Designing an antibody against an Amycolatopsis DUF3558 protein

The target is a DUF3558 domain-containing protein from Amycolatopsis, with residues written unprefixed: MLAPKVSQPLTNTAPYVTDPCSALPISEIEKVGGKVKGTSIAESIVGKSCQWTFDGSTGNVSGGFYAGNKRGLNSLYLENQAGRLSTFQPHAPVEGYPAVVYSAGDEGAGSCALAVGVRDDLTYTVNTQLRTGNPALADPCKMAEQIAAAEITRLKAAS

The starting antibody Fv has heavy (H:) and light (L:) chains, each numbered sequentially: VH: QVQLKESGPGLVQPSQTLSLTCTVSGFYLTFTVINWVRQATGRGLEWMGGVDYFGDSYYNSALKSRLTITRDTSKSQVFLKMHSLQSEDTATYYCARENVRGFIAPEGMDAWGQGTTVTVSS VL: DIQMTQSPASLSASLGETVTIECRASEDVGVSLAWYQQKPGKSPQLLIYNADFLETGVPSRFSGSGSGTQYSLKINSLQSEDVASYFCQHYYGTPLTFGGGTKLELK

Predicted structure:
């Protein structure tokens, strides 16, 4: 295992794996990205995410638990070792949890993908796609960090 | 530059197996979803299936029994095999990328190949 | 499966006119809807994602609207390069499905 071990695994994630938009109130997203025009749940075989779409066509952000990925953060470390990521940057812990900023390539200036290892076999992953007019455009990874921190803080408080 | 390019035979016989390759550049297939879409002349677009960022494949149920989609991330290639070809399989075949950053959820197909025309003739 | 019904199937309009193309989903797809333009002999190109966000490089005369099950693509001040087929497509789960298309021609 190349990724750091998660010393304090979060265990109360199950409701938000199935209903990711309930993990954070819209007000937490609006604090960092401006007014939210709409939300949707997107679904795939690796998990569900909530997509928050910003008013004024200034972009979107998504957050979700990758329950289908049983390798957690280690999947990113393995792909980096194999030379298959365009960027790979270990990030300072988010609320005490190990994290990585990564990309596969061709992400625009408003893009950031941040994966936070909440268990050895689970990440909370935040992805931004910001455009001109978004207050977070200058530092999309700061937005991703703030959203991940808000989610983890809420889960810690509820445990 | 993001590019996708389909390659394979232009002419095949009925009952044969079609093999197509999608070669990508300007991004890595890691945490990327690639779909195959076909279009018969003067017709609409039909989603055939795709491969997700863990390499798991998913298919249109109408085609699933004769369709296999795989990838090789080290070669930057996605493959389509479809057996038991018939004349109604004559179409232009496209590969298309969803979202570069390996999102769980697609946000439309933001990059398309130029397409390859496959004619199934007797 | 979610069916996408697109209307009209074909449309003729003059330069400078405003045209609207409709797309209806058989189930609620929220904002998970895209519009594509396909010029003759070319591959499709993404115009709009998330129902009303313009893809980078798309002229502002294009706009999208709608949510739930009813969506529209609007082209203001029609230009000659807008002669194309237009397709809606949902991405709320699999299978992904497209509308039947709208062929836009000049009068």
């Amino acid at each position: 295992m190349l990724a750091p071990k998660v010393s304090q695994p979060l265990t109360n994630t199950a409701p938000y794996v199935t209903d990711p938009c309930s993990a954070l109130p819209i007000s937490e997203i609006e604090k960092v990205g401006g007014k939210v025009k709409g939300t949707s749940i997107a679904e795939s075989i690796v998990g569900k995410s909530c997509q928050w779409t910003f008013d004024g066509s200034t972009g979107n952000v998504s957050g979700g638990f990758y329950a289908g990925n049983k390798r957690g953060l280690n999947s990113l470390y393995l792909e980096n070792q194999a030379g298959r990521l365009s960027t790979f940057q270990p990030h300072a812990p988010v609320e005490g949890y190990p994290a990585v900023v990564y990309s596969a390539g061709d992400e625009g200036a408003g893009s950031c993908a941040l994966a936070v290892g909440v268990r050895d076999d689970l990440t909370y992953t935040v992805n931004t796609q910001l455009r001109t007019g978004n207050p977070a455009l200058a530092d999309p990874c700061k937005m991703a960090e703030q959203i991940a921190a808000a989610e983890i803080t809420r889960l810690k408080a509820a445990s | 530059q993001v590019q996708l390019k389909e390659s394979g035979p232009g002419l095949v016989q009925p009952s044969q197996t079609l093999s197509l390759t999608c070669t990508v550049s300007g991004f890595y297939l890691t945490f990327t979803v690639i779909n195959w879409v076909r279009q018969a002349t003067g017709r609409g677009l039909e989603w055939m299936g795709g491969v997700d960022y863990f390499g798991d494949s998913y298919y249109n149920s109408a085609l699933k029994s004769r369709l296999t989609i795989t990838r090789d991330t080290s070669k930057s290639q996605v493959f389509l095999k479809m057996h038991s070809l018939q004349s109604e399989d004559t179409a232009t075949y496209y590969c298309a990328r969803e979202n570069v950053r390996g999102f769980i959820a697609p946000e439309g197909m933001d990059a398309w190949g130029q397409g390859t025309t496959v004619t199934v003739s007797s | 499966d979610i069916q996408m019904t697109q209307s009209p199937a074909s449309l003729s309009a003059s330069l400078g006119e405003t045209v609207t193309i409709e797309c209806r989903a058989s189930e609620d797809v929220g904002v998970s809807l895209a519009w594509y333009q396909q010029k003759p002999g070319k591959s499709p190109q993404l115009l709009i994602y998330n129902a009303d966000f313009l893809e980078t490089g798309v002229p502002s005369r294009f706009s999208g609207s709608g949510s739930g099950t009813q969506y529209s693509l609007k082209i203001n001040s029609l230009q000659s390069e807008d002669v194309a087929s237009y397709f809606c497509q949902h991405y709320y789960g699999t299978p992904l499905t497209f509308g039947g298309g709208t062929k836009l021609e000049l009068k």

All structures and effects on binding come from computational prediction, not measurement.

Is predicted binding preserved, improved or reduced following H:Y58H, H:N99R and H:A105S? Improved, and this candidate becomes the parent. In CDR-H3, serine's hydroxyl gives H:S105 a hydrogen bond to S62 that alanine could not make, while H:R99 only grazes D106. In CDR-H2, H:H58 reaches I45, where tyrosine had no steady contact. Credit cannot be divided among them.

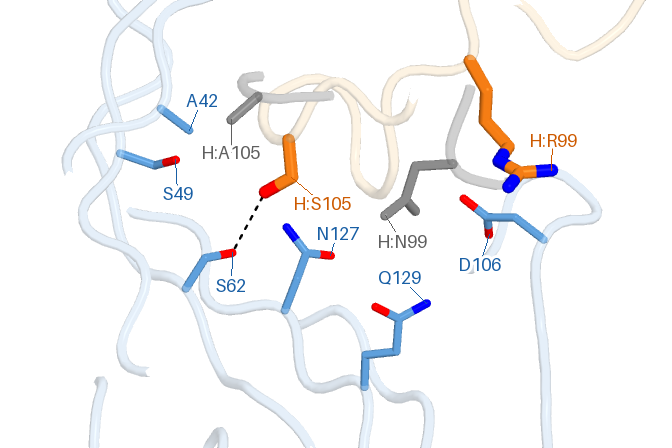
H:A105S and H:N99R near S62, D106 and Q129, with old side chains gray, new ones orange and target residues blue. Dashes in these pictures mark polar contacts in a single prediction; the text goes by what most predictions agree on, which may be fewer bonds.

With H:P106A and L:D52G, would the modelled complex be more or less stable? Less stable, so the parent stays. CDR-H3's proline rested against S44, which alanine hardly reaches, and L:G52 loses aspartate's faint contact with R131. Both substitutions may also loosen their loops.

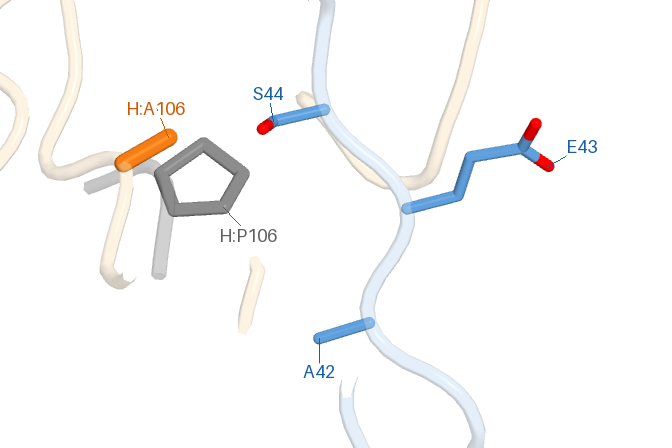
H:P106A beside A42, E43 and S44.

Would H:F54I, L:Y92Q and L:G93V be expected to raise or lower binding? Raise it, and all three carry forward. In CDR-L3, glutamine trades tyrosine's packing on I41 for contact with A42 and hydrogen bonds to S40 and the I41 and E43 backbones. L:V93 settles against E43. H:I54 keeps N69 but gives up V46 and G68, so the gain plausibly comes from the light chain.

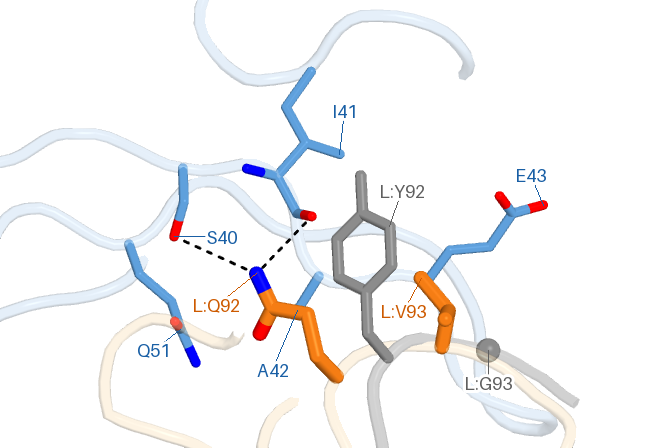
L:Y92Q and L:G93V along S40, I41, A42 and E43.

True or false: the reversal L:Q92Y would favor predicted binding. False; it would disfavor it, and glutamine stays. Tyrosine packs against I41 and keeps the backbone bond to E43, but the bonds to S40 and I41 go, as does L:V93's packing. In this parent, those contacts seem worth more than the ring.

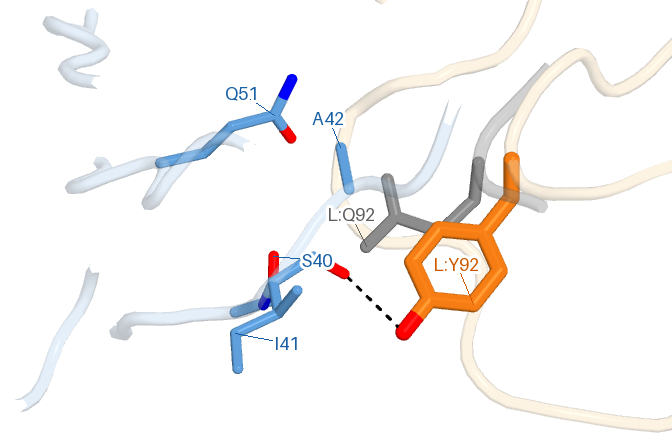
L:Q92Y near S40, I41 and A42.

Are L:F53H and L:V93M worth making? Probably not; binding is predicted to fall sharply, and both are dropped. In CDR-L2, histidine lies against Q129 and R131 just as phenylalanine did. Methionine only brushes E43, and L:D52 slips off R131. These modest changes do not explain so large a fall.

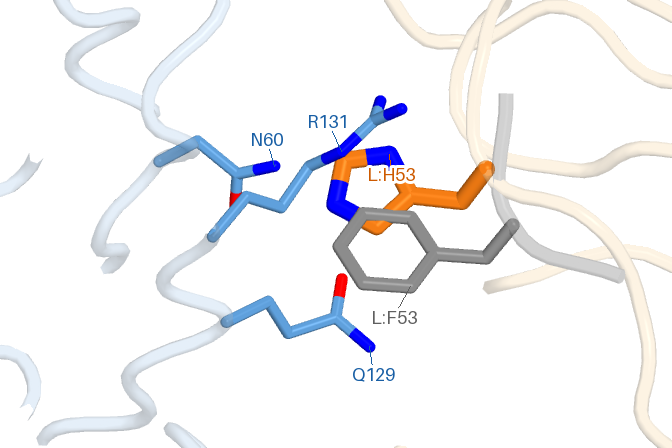
L:F53H near N60, Q129 and R131.

Are L:Y49M and L:N50D bad news for predicted binding? Yes, and the parent stands. Framework position L:49 scarcely meets Q129 either way. L:N50 packed against Q129 and hydrogen-bonded to it, whereas aspartate, which cannot donate a side-chain bond, pairs with N60. L:D52 also loses R131 and H:S105 loses N127, perhaps outweighing other new bonds from CDR-H3.

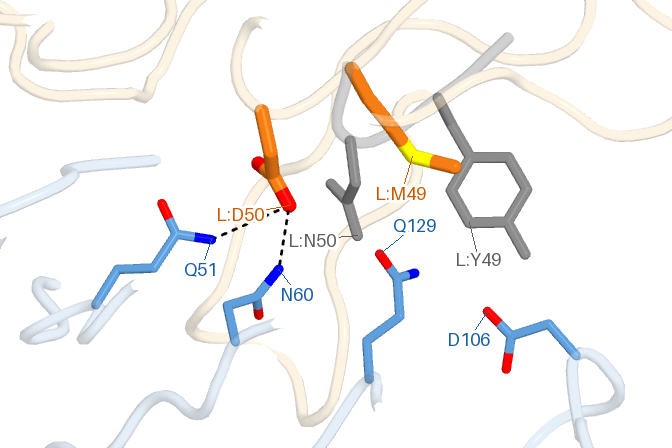
L:N50D and L:Y49M near N60 and Q129.

What happens to predicted binding following L:L96W? It is reduced, so leucine stays. Tryptophan reaches from CDR-L3 to S44, where leucine had no lasting contact, but L:D52 loses its packing on R131. The bulky ring may disturb the fit elsewhere.

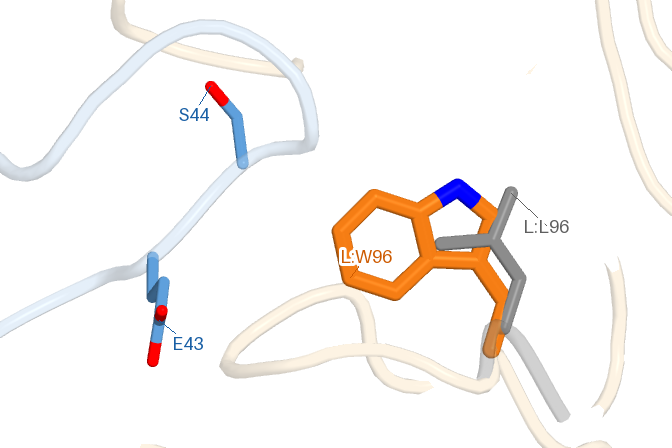
L:L96W beside E43 and S44.

If H:G102P, L:G30T and L:V31I went in, how stable would the modelled complex be? Much less stable, and none is kept. Proline, lacking a backbone NH, replaces glycine's hydrogen bond to Y102 with packing and a backbone bond to N127. In CDR-L1, L:T30 merely skims S40, and L:I31 keeps T53 but loses valine's backbone bond to Q51. The antibody shifts, shedding contacts with I45, Y66 and N69, possibly because proline constrains CDR-H3.

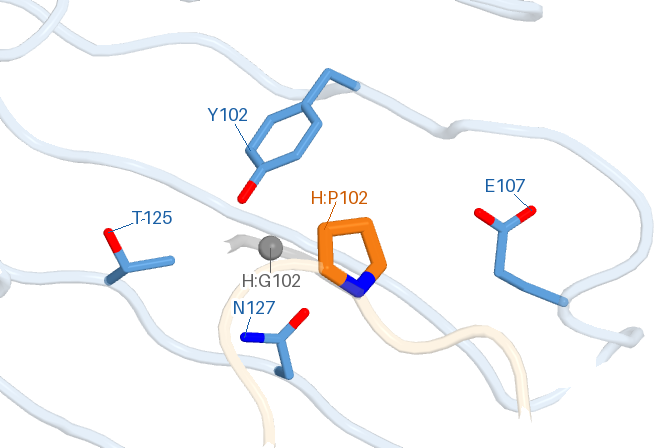
H:G102P among Y102, T125 and N127.

Should H:Y53P raise or lower expected binding? Raise it, most likely, making this the new parent. Proline touches V46 and Y66 as tyrosine did, while H:R101 gains a bond to S111 and L:D52 leaves R131. Its own contacts do not explain the gain; it may steady CDR-H2.

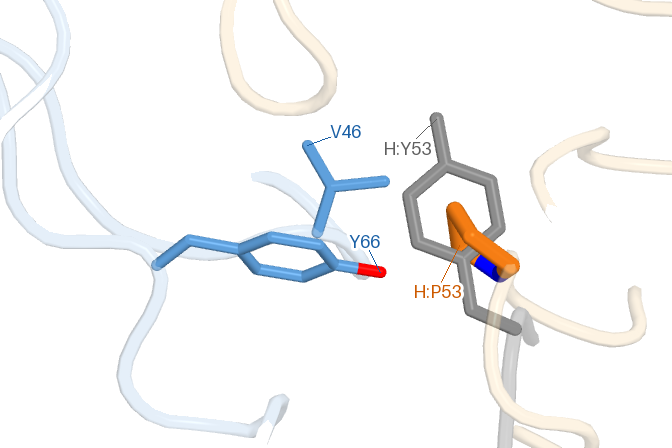
H:Y53P against V46 and Y66.

True or false: H:I54L with L:Q92Y would favor predicted binding. True, and both carry forward. Leucine adds Y66 to isoleucine's contacts with G68 and N69, and H:D52 and H:I104 close on V46 as H:P53 withdraws. L:Y92 gives up glutamine's hydrogen bonds and only grazes I41 and E43. Since L:Q92Y alone hurt in an earlier parent, leucine is the likelier source of the gain.

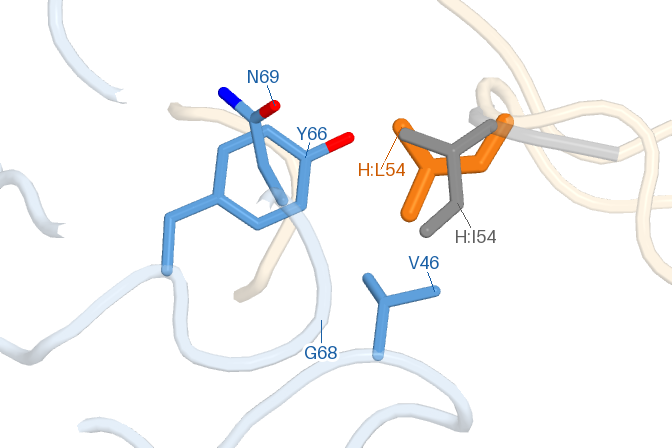
H:I54L near V46, Y66, G68 and N69.

Would H:R97L and L:Y49F be worthwhile? Probably not; a steep loss of binding is predicted, and the parent remains. Leucine cannot replace the salt bridge from H:R97, at the base of CDR-H3, to D106. L:F49 sits closer to Q129 than tyrosine did, but H:I104 loses V46.

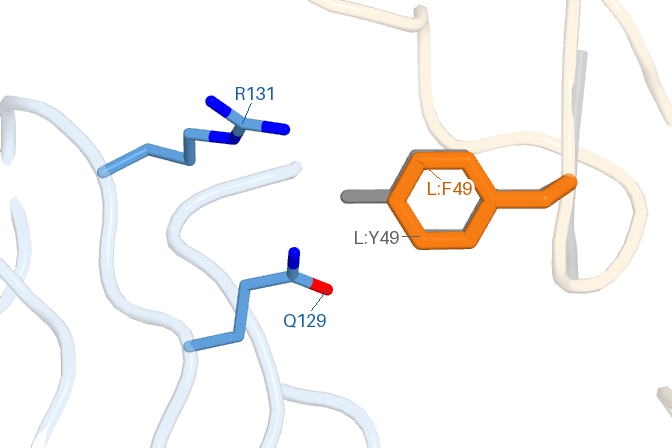
L:Y49F beside Q129 and R131.

Is pairing H:L54F with H:R97L bad news for predicted binding? Yes, very bad, and neither is retained. Phenylalanine covers the same Y66, G68 and N69 as leucine, but the D106 salt bridge disappears again, along with H:T30's bond to E79. Two large losses sharing H:R97L implicate it, though it is never tried alone.

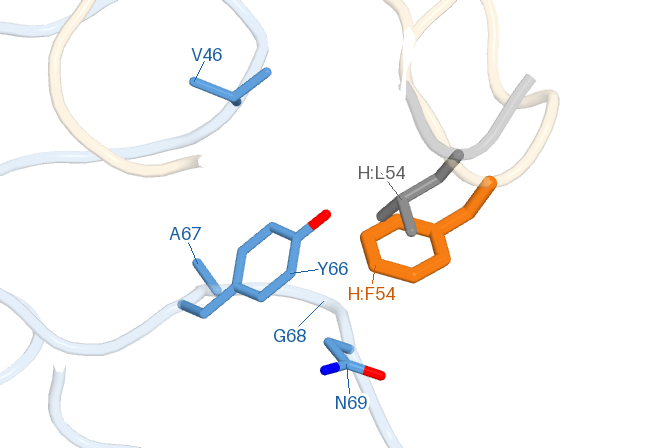
H:L54F near Y66, G68 and N69.

How does predicted binding change following L:V31N and L:V93G? It improves, and this candidate becomes the parent. Valine at L:31 only brushed S40 and Q51; asparagine's amide hydrogen-bonds to both and to T53, suiting this polar patch. L:G93 turns a faint contact with E43 into a backbone-to-backbone bond, and L:Y92 packs there too. Either mutation could be responsible.

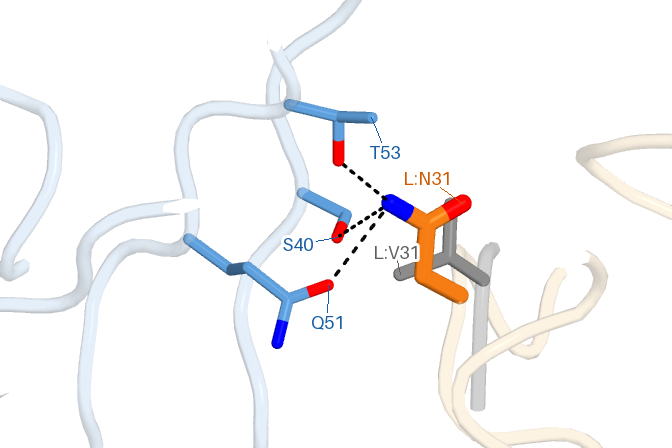
L:V31N among S40, Q51 and T53.

Would H:T32V and L:L96W make the modelled complex more or less stable? Less stable, so both are discarded. Neither residue at H:32 holds a target contact. Tryptophan again reaches S44, and now I45, but L:N31 loses its bonds to S40 and Q51. Once more, added bulk comes with losses elsewhere.

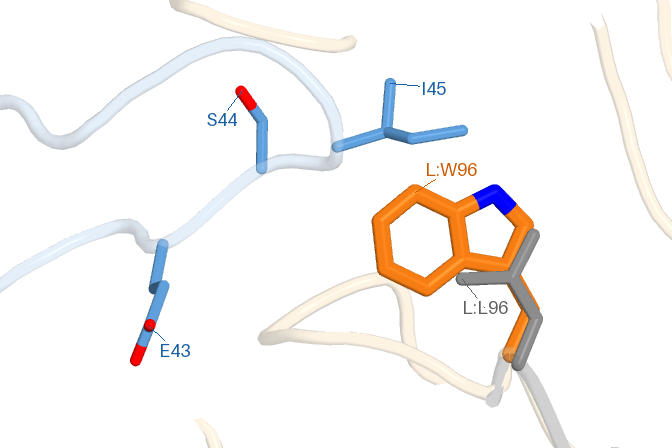
L:L96W beside E43, S44 and I45.

Would L:S32T and L:L54F be expected to raise or lower binding? Lower it, leaving the parent in place. Threonine presses on A42, which serine barely reached, but L:N31 next door loses S40 and Q51. L:F54 also forfeits leucine's backbone bond to R131. The lost bonds probably outweigh the extra packing.

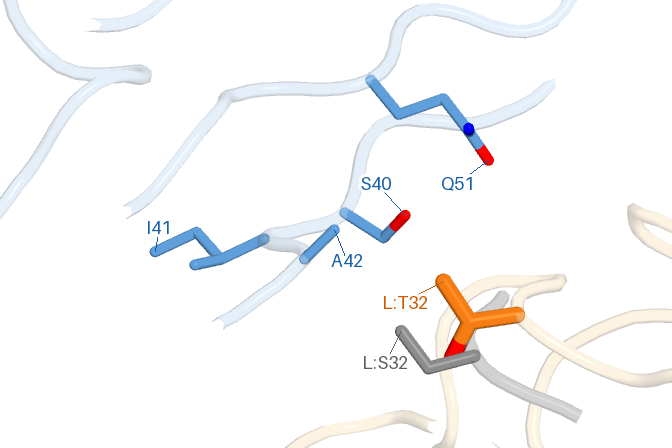
L:S32T near S40, A42 and Q51.

The best design overall, predicted to bind far better than the start, carries H:Y53P, H:F54L, H:Y58H, H:N99R, H:A105S and L:V31N: VH: QVQLKESGPGLVQPSQTLSLTCTVSGFYLTFTVINWVRQATGRGLEWMGGVDPLGDSHYNSALKSRLTITRDTSKSQVFLKMHSLQSEDTATYYCARERVRGFISPEGMDAWGQGTTVTVSS VL: DIQMTQSPASLSASLGETVTIECRASEDVGNSLAWYQQKPGKSPQLLIYNADFLETGVPSRFSGSGSGTQYSLKINSLQSEDVASYFCQHYYGTPLTFGGGTKLELK

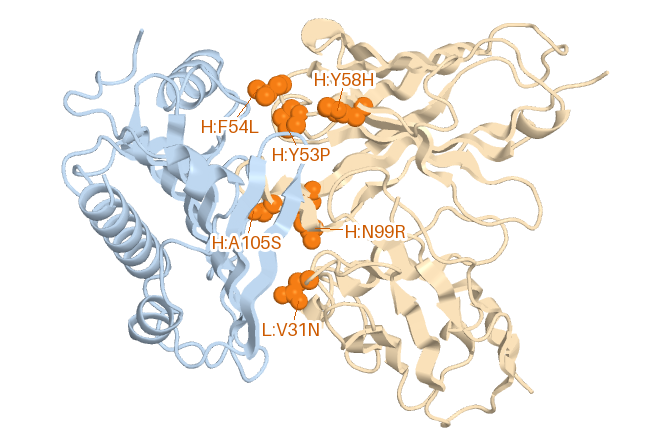
The final complex, with the target pale blue, the binder pale orange and changed side chains as orange spheres.

For this target, the predictions favor hydrophobic side chains around Y66: H:F103 reaching L76 and Y102, H:I104 over V46 and F65, and leucine at H:54 extending to N69. H:F31 covers R84 and L85, H:H58 meets I45, and H:P106 rests on S44. Small polar residues suit the polar sites, with H:T30 bonding to E79, H:S105 to S49, and L:N31 to S40, Q51 and T53. L:D52 pairs with K37, L:F53 lies against R131, and the backbones of L:L54 and L:G93 hold R131 and E43.

The predictions argue against tryptophan at L:96 and, less certainly because other mutations came along, against proline at H:102 or removing H:R97, even though its salt bridge is not among the final contacts. Extra packing tends not to pay where it costs established hydrogen bonds.